Interviewer: The target is an archaeal SufE family protein: MALSYLKEMQEALIGLEPREMLGELIEIGKGLSQLPEELCSDDNRVSGCVSEVHIIAHLDRHGNIIYEGRADSLIVRGYLAILITALSGMKPQEIVQHAEKEVMRFTSETNITVSMIQSRANAFSNVFKKMIKLAGAL

The starting binder is a nanobody: DVQLVESGGGVVQPGGSLRLSCVASGYPFSKILFGWYRQAPGKEREKVAHISRLGTTYYADSAKGRFTISRDESKNTVYLQMNSLRPEDTAAYYCRAMVLSLQKIYWGQGTLVTVSS

The predicted pose of the binder on its target:
């Protein structure tokens, strides 16, 4: 599940120049169905630098994780949207045990963080860390 | 949904040229990223080239220097110009569209290219 989506996204983003990568992340971010503001709280805010991000996770009736989130920055929202799509539908244990390897491969192969200012790179890392932590608590 | 119709395949001698076409409909053309893939009998499908919304191109090593991907906004068409064809290029060629804002991928039906004497 997650492997095929990240591979497809990797193939679409590989070879893009930095400015174009930012543009594609913005387009992806525009498509995220965002967590309603009334459900955003300090408890579900991603800690770390800079932009405001909120993420929640729950299990569906089959024990698969469902992520929902909101992000103020369209670029960070694009990255969040990719991870939500990639990781939702997995078992929490699979995420805790295996997701880092696959997300790191995606990041390396696309050079998605190479074009980013440090605060965005930190936000990407903290979004992923929050998603792992949420999976571990389920 | 994006619909993709490929054409331009055929039989050609080694050293010859072909131009493949892929007409896209069902979504604004300017918002679609395109690729060409191929699958030879008994082999896995492989990327040949892709082109971004802004025209940035990427080529597999097997295609560099011989193939050119391009897009024509006025005709809603993506092309693969294939020059200096070799028997190893014999395959079904597929157009692939990706709409990143929808996070969806679409495939055409394929067009056959045969390179033989």
């Amino acid at each position: 599940m997650a492997l095929s989506y990240l591979k497809e996204m990797q193939e679409a983003l590989i070879g893009l120049e930095p400015r174009e990568m930012l543009g594609e992340l913005i387009e992806i971010g525009k498509g995220l169905s965002q967590l309603p503001e009334e459900l955003c709280s300090d408890d579900n805010r991603v800690s770390g630098c800079v932009s405001e991000v909120h993420i929640i996770a729950h299990l569906d009736r089959h024990g698969n994780i469902i992520y929902e989130g909101r992000a103020d920055s369209l670029i960070v929202r694009g990255y969040l949207a990719i991870l939500i799509t990639a990781l939702s539908g997995m078992k929490p244990q699979e995420i805790v045990q295996h997701a880092e390897k696959e997300v790191m491969r995606f990041t390396s192969e696309t050079n998605i963080t190479v074009s980013m200012i440090q605060s965005r790179a930190n936000a990407f890392s903290n979004v992923f860390k929050k998603m792992i932590k949420l999976a571990g608590a389920l | 949904d994006v619909q993709l119709v490929e054409s331009g395949g055929g039989v050609v001698q080694p050293g010859g040229s072909l131009r493949l076409s892929c007409v896209a409909s069902g979504y604004p053309f300017s918002k679609i990223l395109f690729g060409w893939y191929r699958q030879a009998p008994g082999k896995e499908r492989e990327k040949v080239a892709h082109i971004s919304r802004l025209g940035t191109t990427y080529y597999a090593d097997s295609a560099k220097g011989r193939f050119t991907i391009s897009r024509d906004e006025s005709k809603n068409t993506v092309y693969l110009q294939m020059n200096s064809l070799r028997p190893e290029d014999t395959a079904a060629y597929y157009c692939r569209a990706m709409v990143l804002s929808l996070q969806k991928i679409y495939w055409g039906q394929g067009t056959l290219v045969t390179v033989s004497s």

With each chain numbered sequentially, how does it sit?

Designer: The structures and effects I describe are computed predictions, plausible but unverified by measurement. The binder lies against a mostly helical surface. In CDR3, M98 and L100 rest on target M9, with L100 also reaching E24 and I28. Binder Q103 hydrogen-bonds to target Y5 and T85, and binder I105 meets target E8. CDR2 engages target E20 and E24, while binder Y37, K47 and R96 surround target E11.

Interviewer: Would you expect the first step, L100->F, to help engagement?

Designer: Yes, it should help. The ring keeps leucine's contacts with target M9, E24 and I28 and adds A12 and L13, probably filling this largely hydrophobic patch more completely. This becomes the template, the best design so far, on which the next change is made.

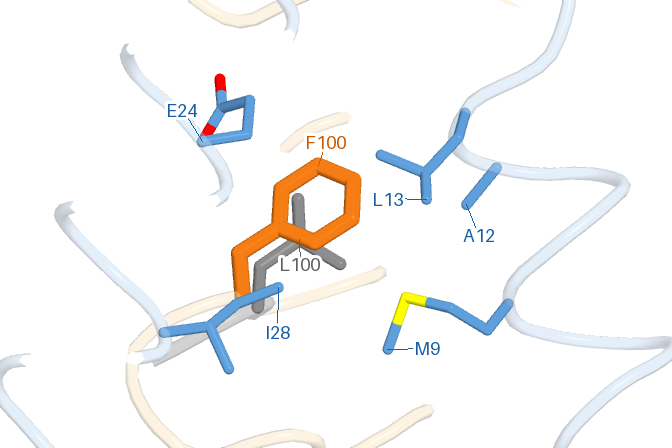
L100->F, with the old side chain gray, the new one orange, and target M9, A12, L13, E24 and I28 blue. Dashes in these pictures mark polar contacts in a single prediction; some don't hold up in repeat predictions, and the text doesn't count them.

Interviewer: True or false: relative to the template, F100->Y would favor binding.

Designer: False; it is predicted to disfavor binding. Tyrosine gains a hydrogen bond to target E24 and touches E27, but leaves A12 and L13. The polar bond apparently cannot repay the lost packing, so F100 stays.

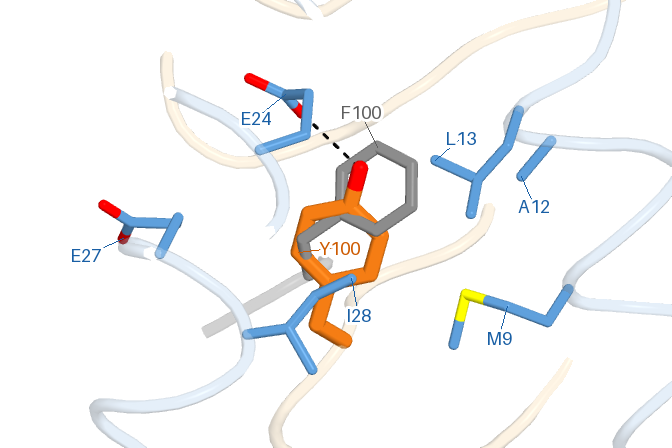
F100->Y beside target M9, A12, L13, E24, E27 and I28.

Interviewer: Could T56->Y/F100->R boost affinity?

Designer: No, predicted binding falls sharply. In the template, T56 in CDR2 hydrogen-bonds to target E20 and F100 occupies the hydrophobic patch, but this variant cannot be placed reliably at all. Burying arginine's charge could be costly, though neither change can be blamed alone. Both are dropped.

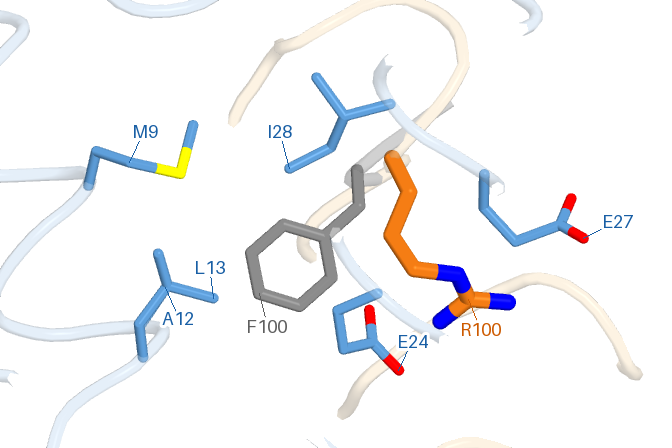
F100->R with target M9, A12, L13, E24 and I28.

Interviewer: Does F100->W/S101->L tend to improve or spoil binding?

Designer: It tends to spoil it in the model. Tryptophan hydrogen-bonds to target E24 but loses A12. Next along CDR3, serine only grazes the target, whereas leucine rests against its K30. Binder Q103 also loses target Y5. The larger ring may fit less well, though the two effects cannot be separated. The template stands.

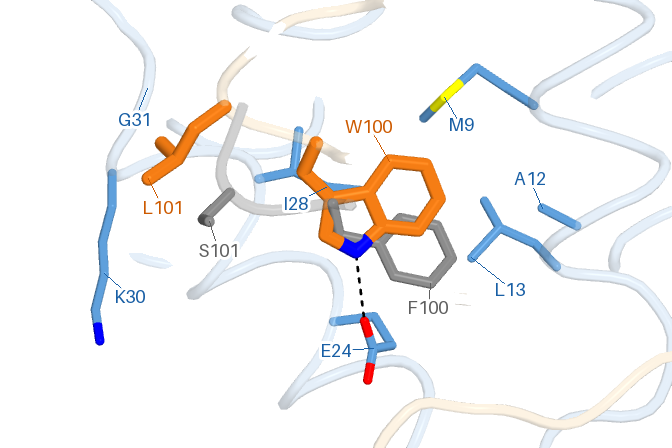
F100->W/S101->L among target M9, A12, L13, E24, I28 and K30.

Interviewer: Would the S101->R variant outcompete the template?

Designer: Yes, the prediction is that it would. Arginine reaches where serine hardly does, lying against target E27 and K30 and forming a salt bridge with E27. That attraction seems to outweigh the nearby positive charge of K30. R101 joins the template.

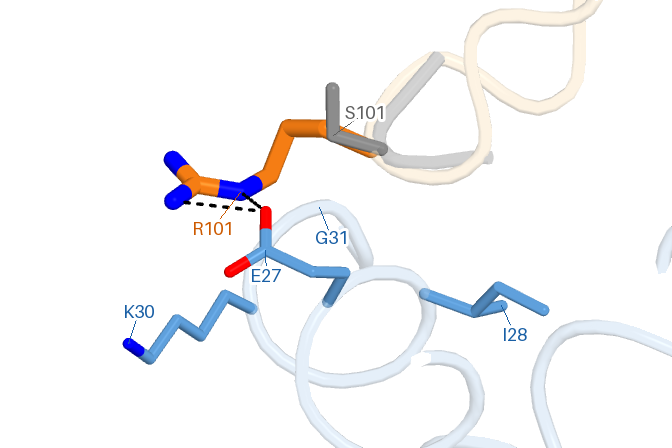
S101->R beside target E27, I28, K30 and G31.

Interviewer: Would you expect L33->I/I105->D to help engagement?

Designer: No, it should hinder it severely. Position 33, in CDR1, only brushes the target either way. At 105, packing against target E8 gives way to a negative charge beside that glutamate, and binder R101 loses its salt bridge. Repulsion is a plausible cause, although the aspartate is not isolated here. Neither change is kept.

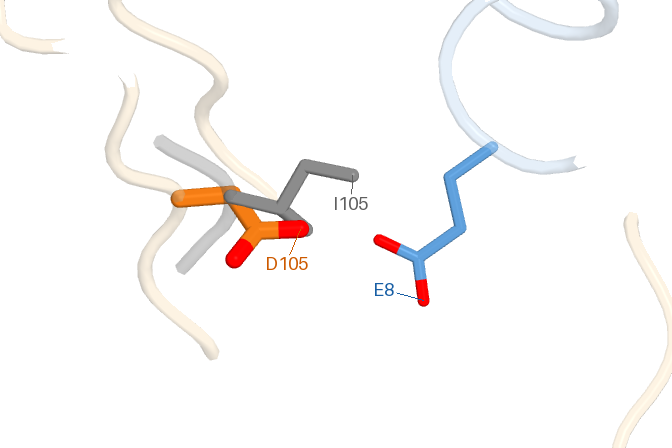
I105->D beside target E8.

Interviewer: True or false: L33->N/I105->R would favor binding.

Designer: False; predicted binding is about the same. Asparagine adds a hydrogen bond to target E24, and arginine adds a salt bridge to the packing on target E8. However, binder H50 loses its bonds to the target backbone and binder Y58 leaves target I14. Gains and losses may cancel, and the template stays.

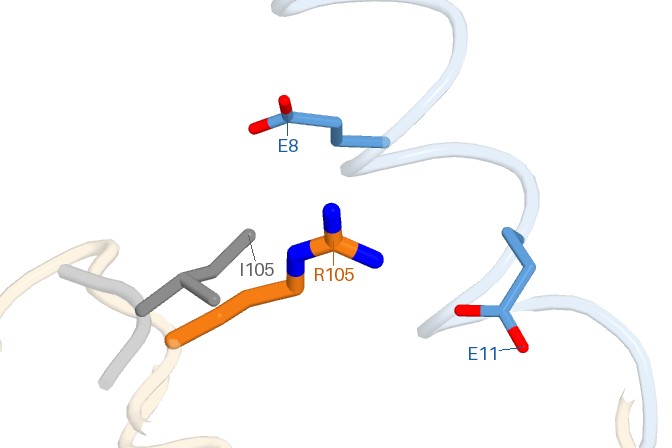
I105->R with target E8 and E11.

Interviewer: Could Q103->L/I105->F boost affinity?

Designer: Yes, it is expected to boost binding. Phenylalanine extends isoleucine's contact with target E8 to Y5, M9 and A12. Leucine gives up glutamine's bond to target T85, but nestles against I28, A81 and I82 and has a backbone hydrogen bond with Y5. Broader nonpolar packing may explain the gain, which belongs to the pair. Both enter the template.

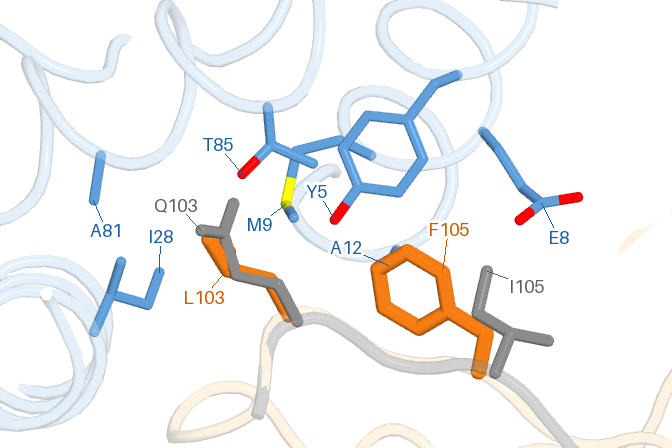
Q103->L/I105->F among target Y5, E8, M9, A12, I28, A81 and T85.

Interviewer: Does L54->G tend to improve or spoil binding?

Designer: It seems to do neither in the model. This CDR2 leucine now only skims target E20, and glycine makes no lasting contact, so there is probably little to lose. L54 remains.

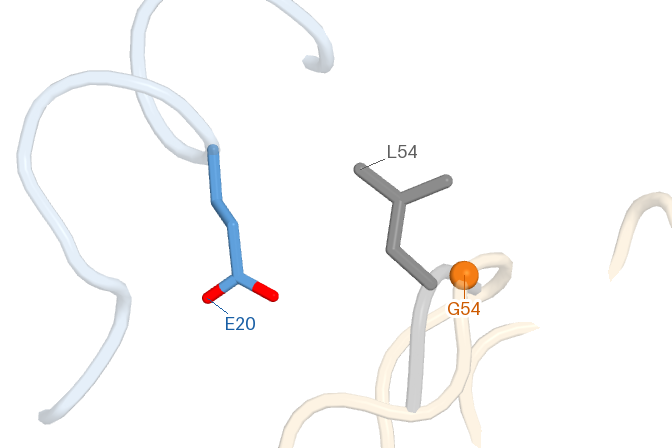
L54->G near target E20.

Interviewer: Would R53->Y/F105->Y outcompete the template?

Designer: No, it is predicted to lose. In CDR2, position 53 trades a salt bridge with target E24 for simple packing. Tyrosine at 105 keeps target Y5 and E8 but loses M9 and A12. Either loss could matter, and both changes are discarded.

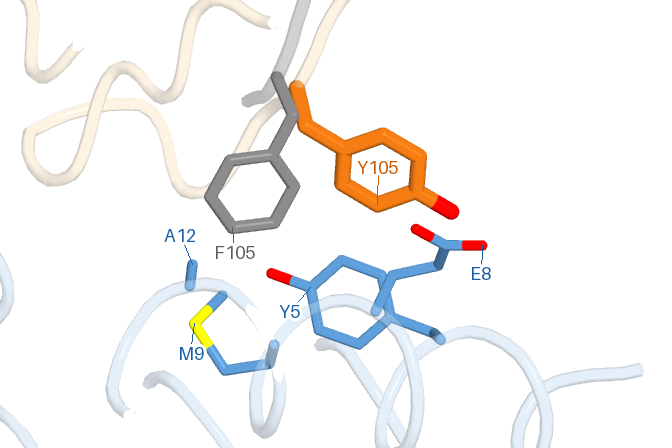
F105->Y beside target Y5, E8, M9 and A12.

Interviewer: Would you expect H50->S/Y58->R to help engagement?

Designer: No, modelled engagement seems unaffected. Both CDR2 positions face a target loop. Serine loses histidine's contacts with target G15 and L16, while arginine touches G15 as tyrosine does. Binder K47 loses its bonds to the target backbone, but binder Y37 regains one to target E11, perhaps compensating. The template is unchanged.

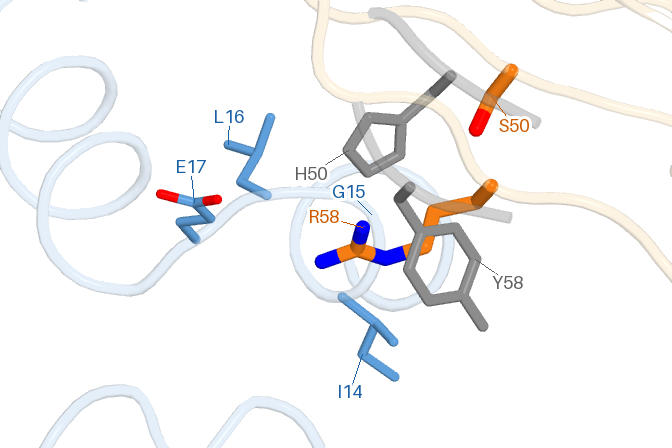
H50->S/Y58->R along target I14, G15, L16 and E17.

Interviewer: True or false: L33->I alone would favor binding.

Designer: False; computed binding stays about level. The side chain swaps contact with target L16 for E24, and L33 is retained. This points toward aspartate as the trouble in L33->I/I105->D, though the template differs between those steps.

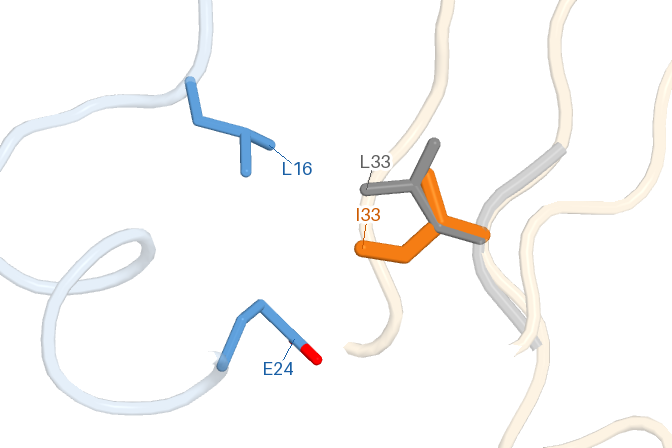
L33->I with target L16 and E24.

Interviewer: Could F100->Y boost affinity on the present template?

Designer: No, it again reduces predicted binding. Tyrosine now hydrogen-bonds to the backbone of target A12, but loses phenylalanine's packing against M9 and A12. In both settings, accommodating the hydroxyl seems to cost nonpolar contact. F100 stays.

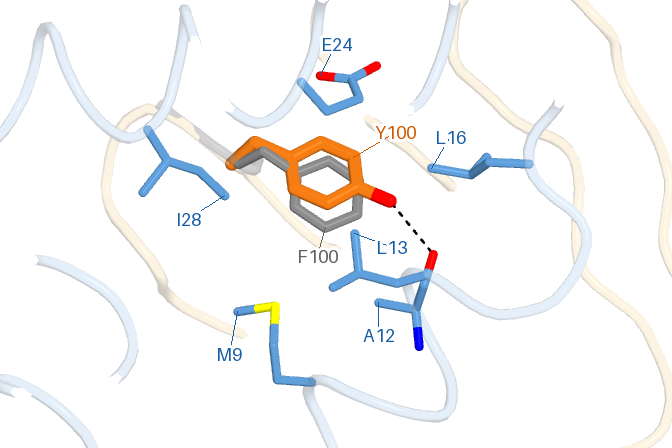
F100->Y among target M9, A12, L13, L16, E24 and I28.

Interviewer: Does H50->V/L103->Q tend to improve or spoil binding?

Designer: It tends to improve predicted binding. Valine gives up histidine's hold on the target loop, while binder Y37 gains a hydrogen bond and K47 a salt bridge, both to target E11. The restored glutamine loses leucine's packing on target A81 and I82, but hydrogen-bonds to Y5 and T85 and touches M9 and I28. These polar gains may be responsible, though neither change earns separate credit. Both are carried forward.

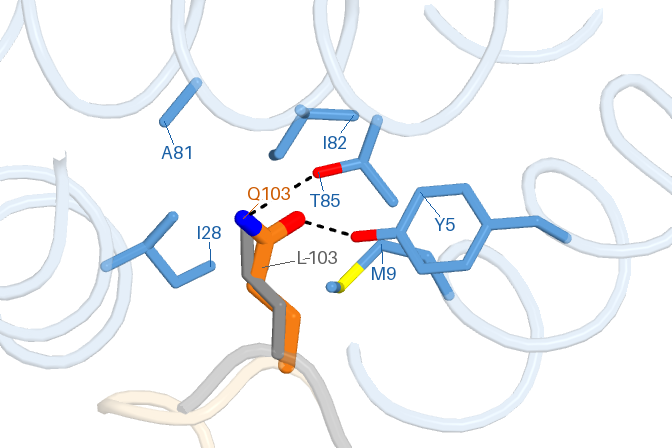
L103->Q among target Y5, M9, I28, A81, I82 and T85.

Interviewer: Would F105->Y alone outcompete the template?

Designer: No, it is predicted to lose by a wide margin. Tyrosine keeps target E8 and A12 and bonds to the E8 backbone, but loses M9, as in the earlier pair. Binder K47 also loses its bond to the backbone of target I14. The hydroxyl may displace the ring, though the contacts do not fully explain so large a drop. F105 stays.

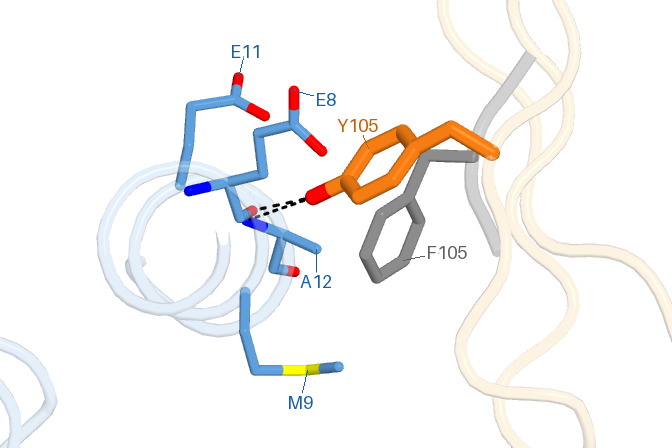
F105->Y beside target E8, M9, E11 and A12.

Interviewer: Which design comes out best overall?

Designer: The one carrying H50->V/L100->F/S101->R/I105->F: DVQLVESGGGVVQPGGSLRLSCVASGYPFSKILFGWYRQAPGKEREKVAVISRLGTTYYADSAKGRFTISRDESKNTVYLQMNSLRPEDTAAYYCRAMVFRLQKFYWGQGTLVTVSS

It is predicted to bind far better than the start, with a confidently modelled interface.

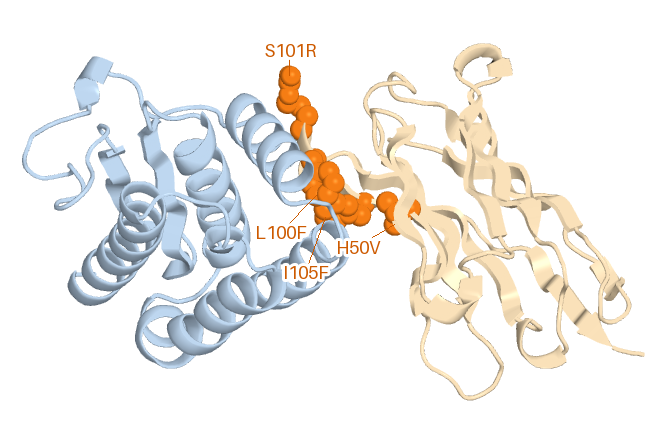
The final complex, with the target pale blue, the binder pale orange and side chains that differ from the start as orange spheres.

Interviewer: What does this target want from a binder?

Designer: The predictions favor a nonpolar CDR3 core surrounded by partners for the target's glutamates. Phenylalanine suits binder position 100, against target M9, A12, L13 and I28, and position 105, against target E8, M9 and A12. Binder Q103 supplies hydrogen bonds to target Y5 and T85, although glutamine and leucine are never compared alone there.

Around that core, arginine at binder position 101 is favored, pairing with target E27. The final model also pairs binder R53 with target E24, binder R96 with target E8 and E11, and binder Y37 and K47 with target E11. Binder S52, T56 and Y58 hydrogen-bond to target E20. Binder positions 33, 50 and 54 appear more tolerant.

The predictions disfavor tyrosine at either 100 or 105, even when it adds a hydrogen bond. On the weaker evidence of paired changes, they also discourage tryptophan or arginine at 100, an acid at 105, and giving up the salt bridge at 53.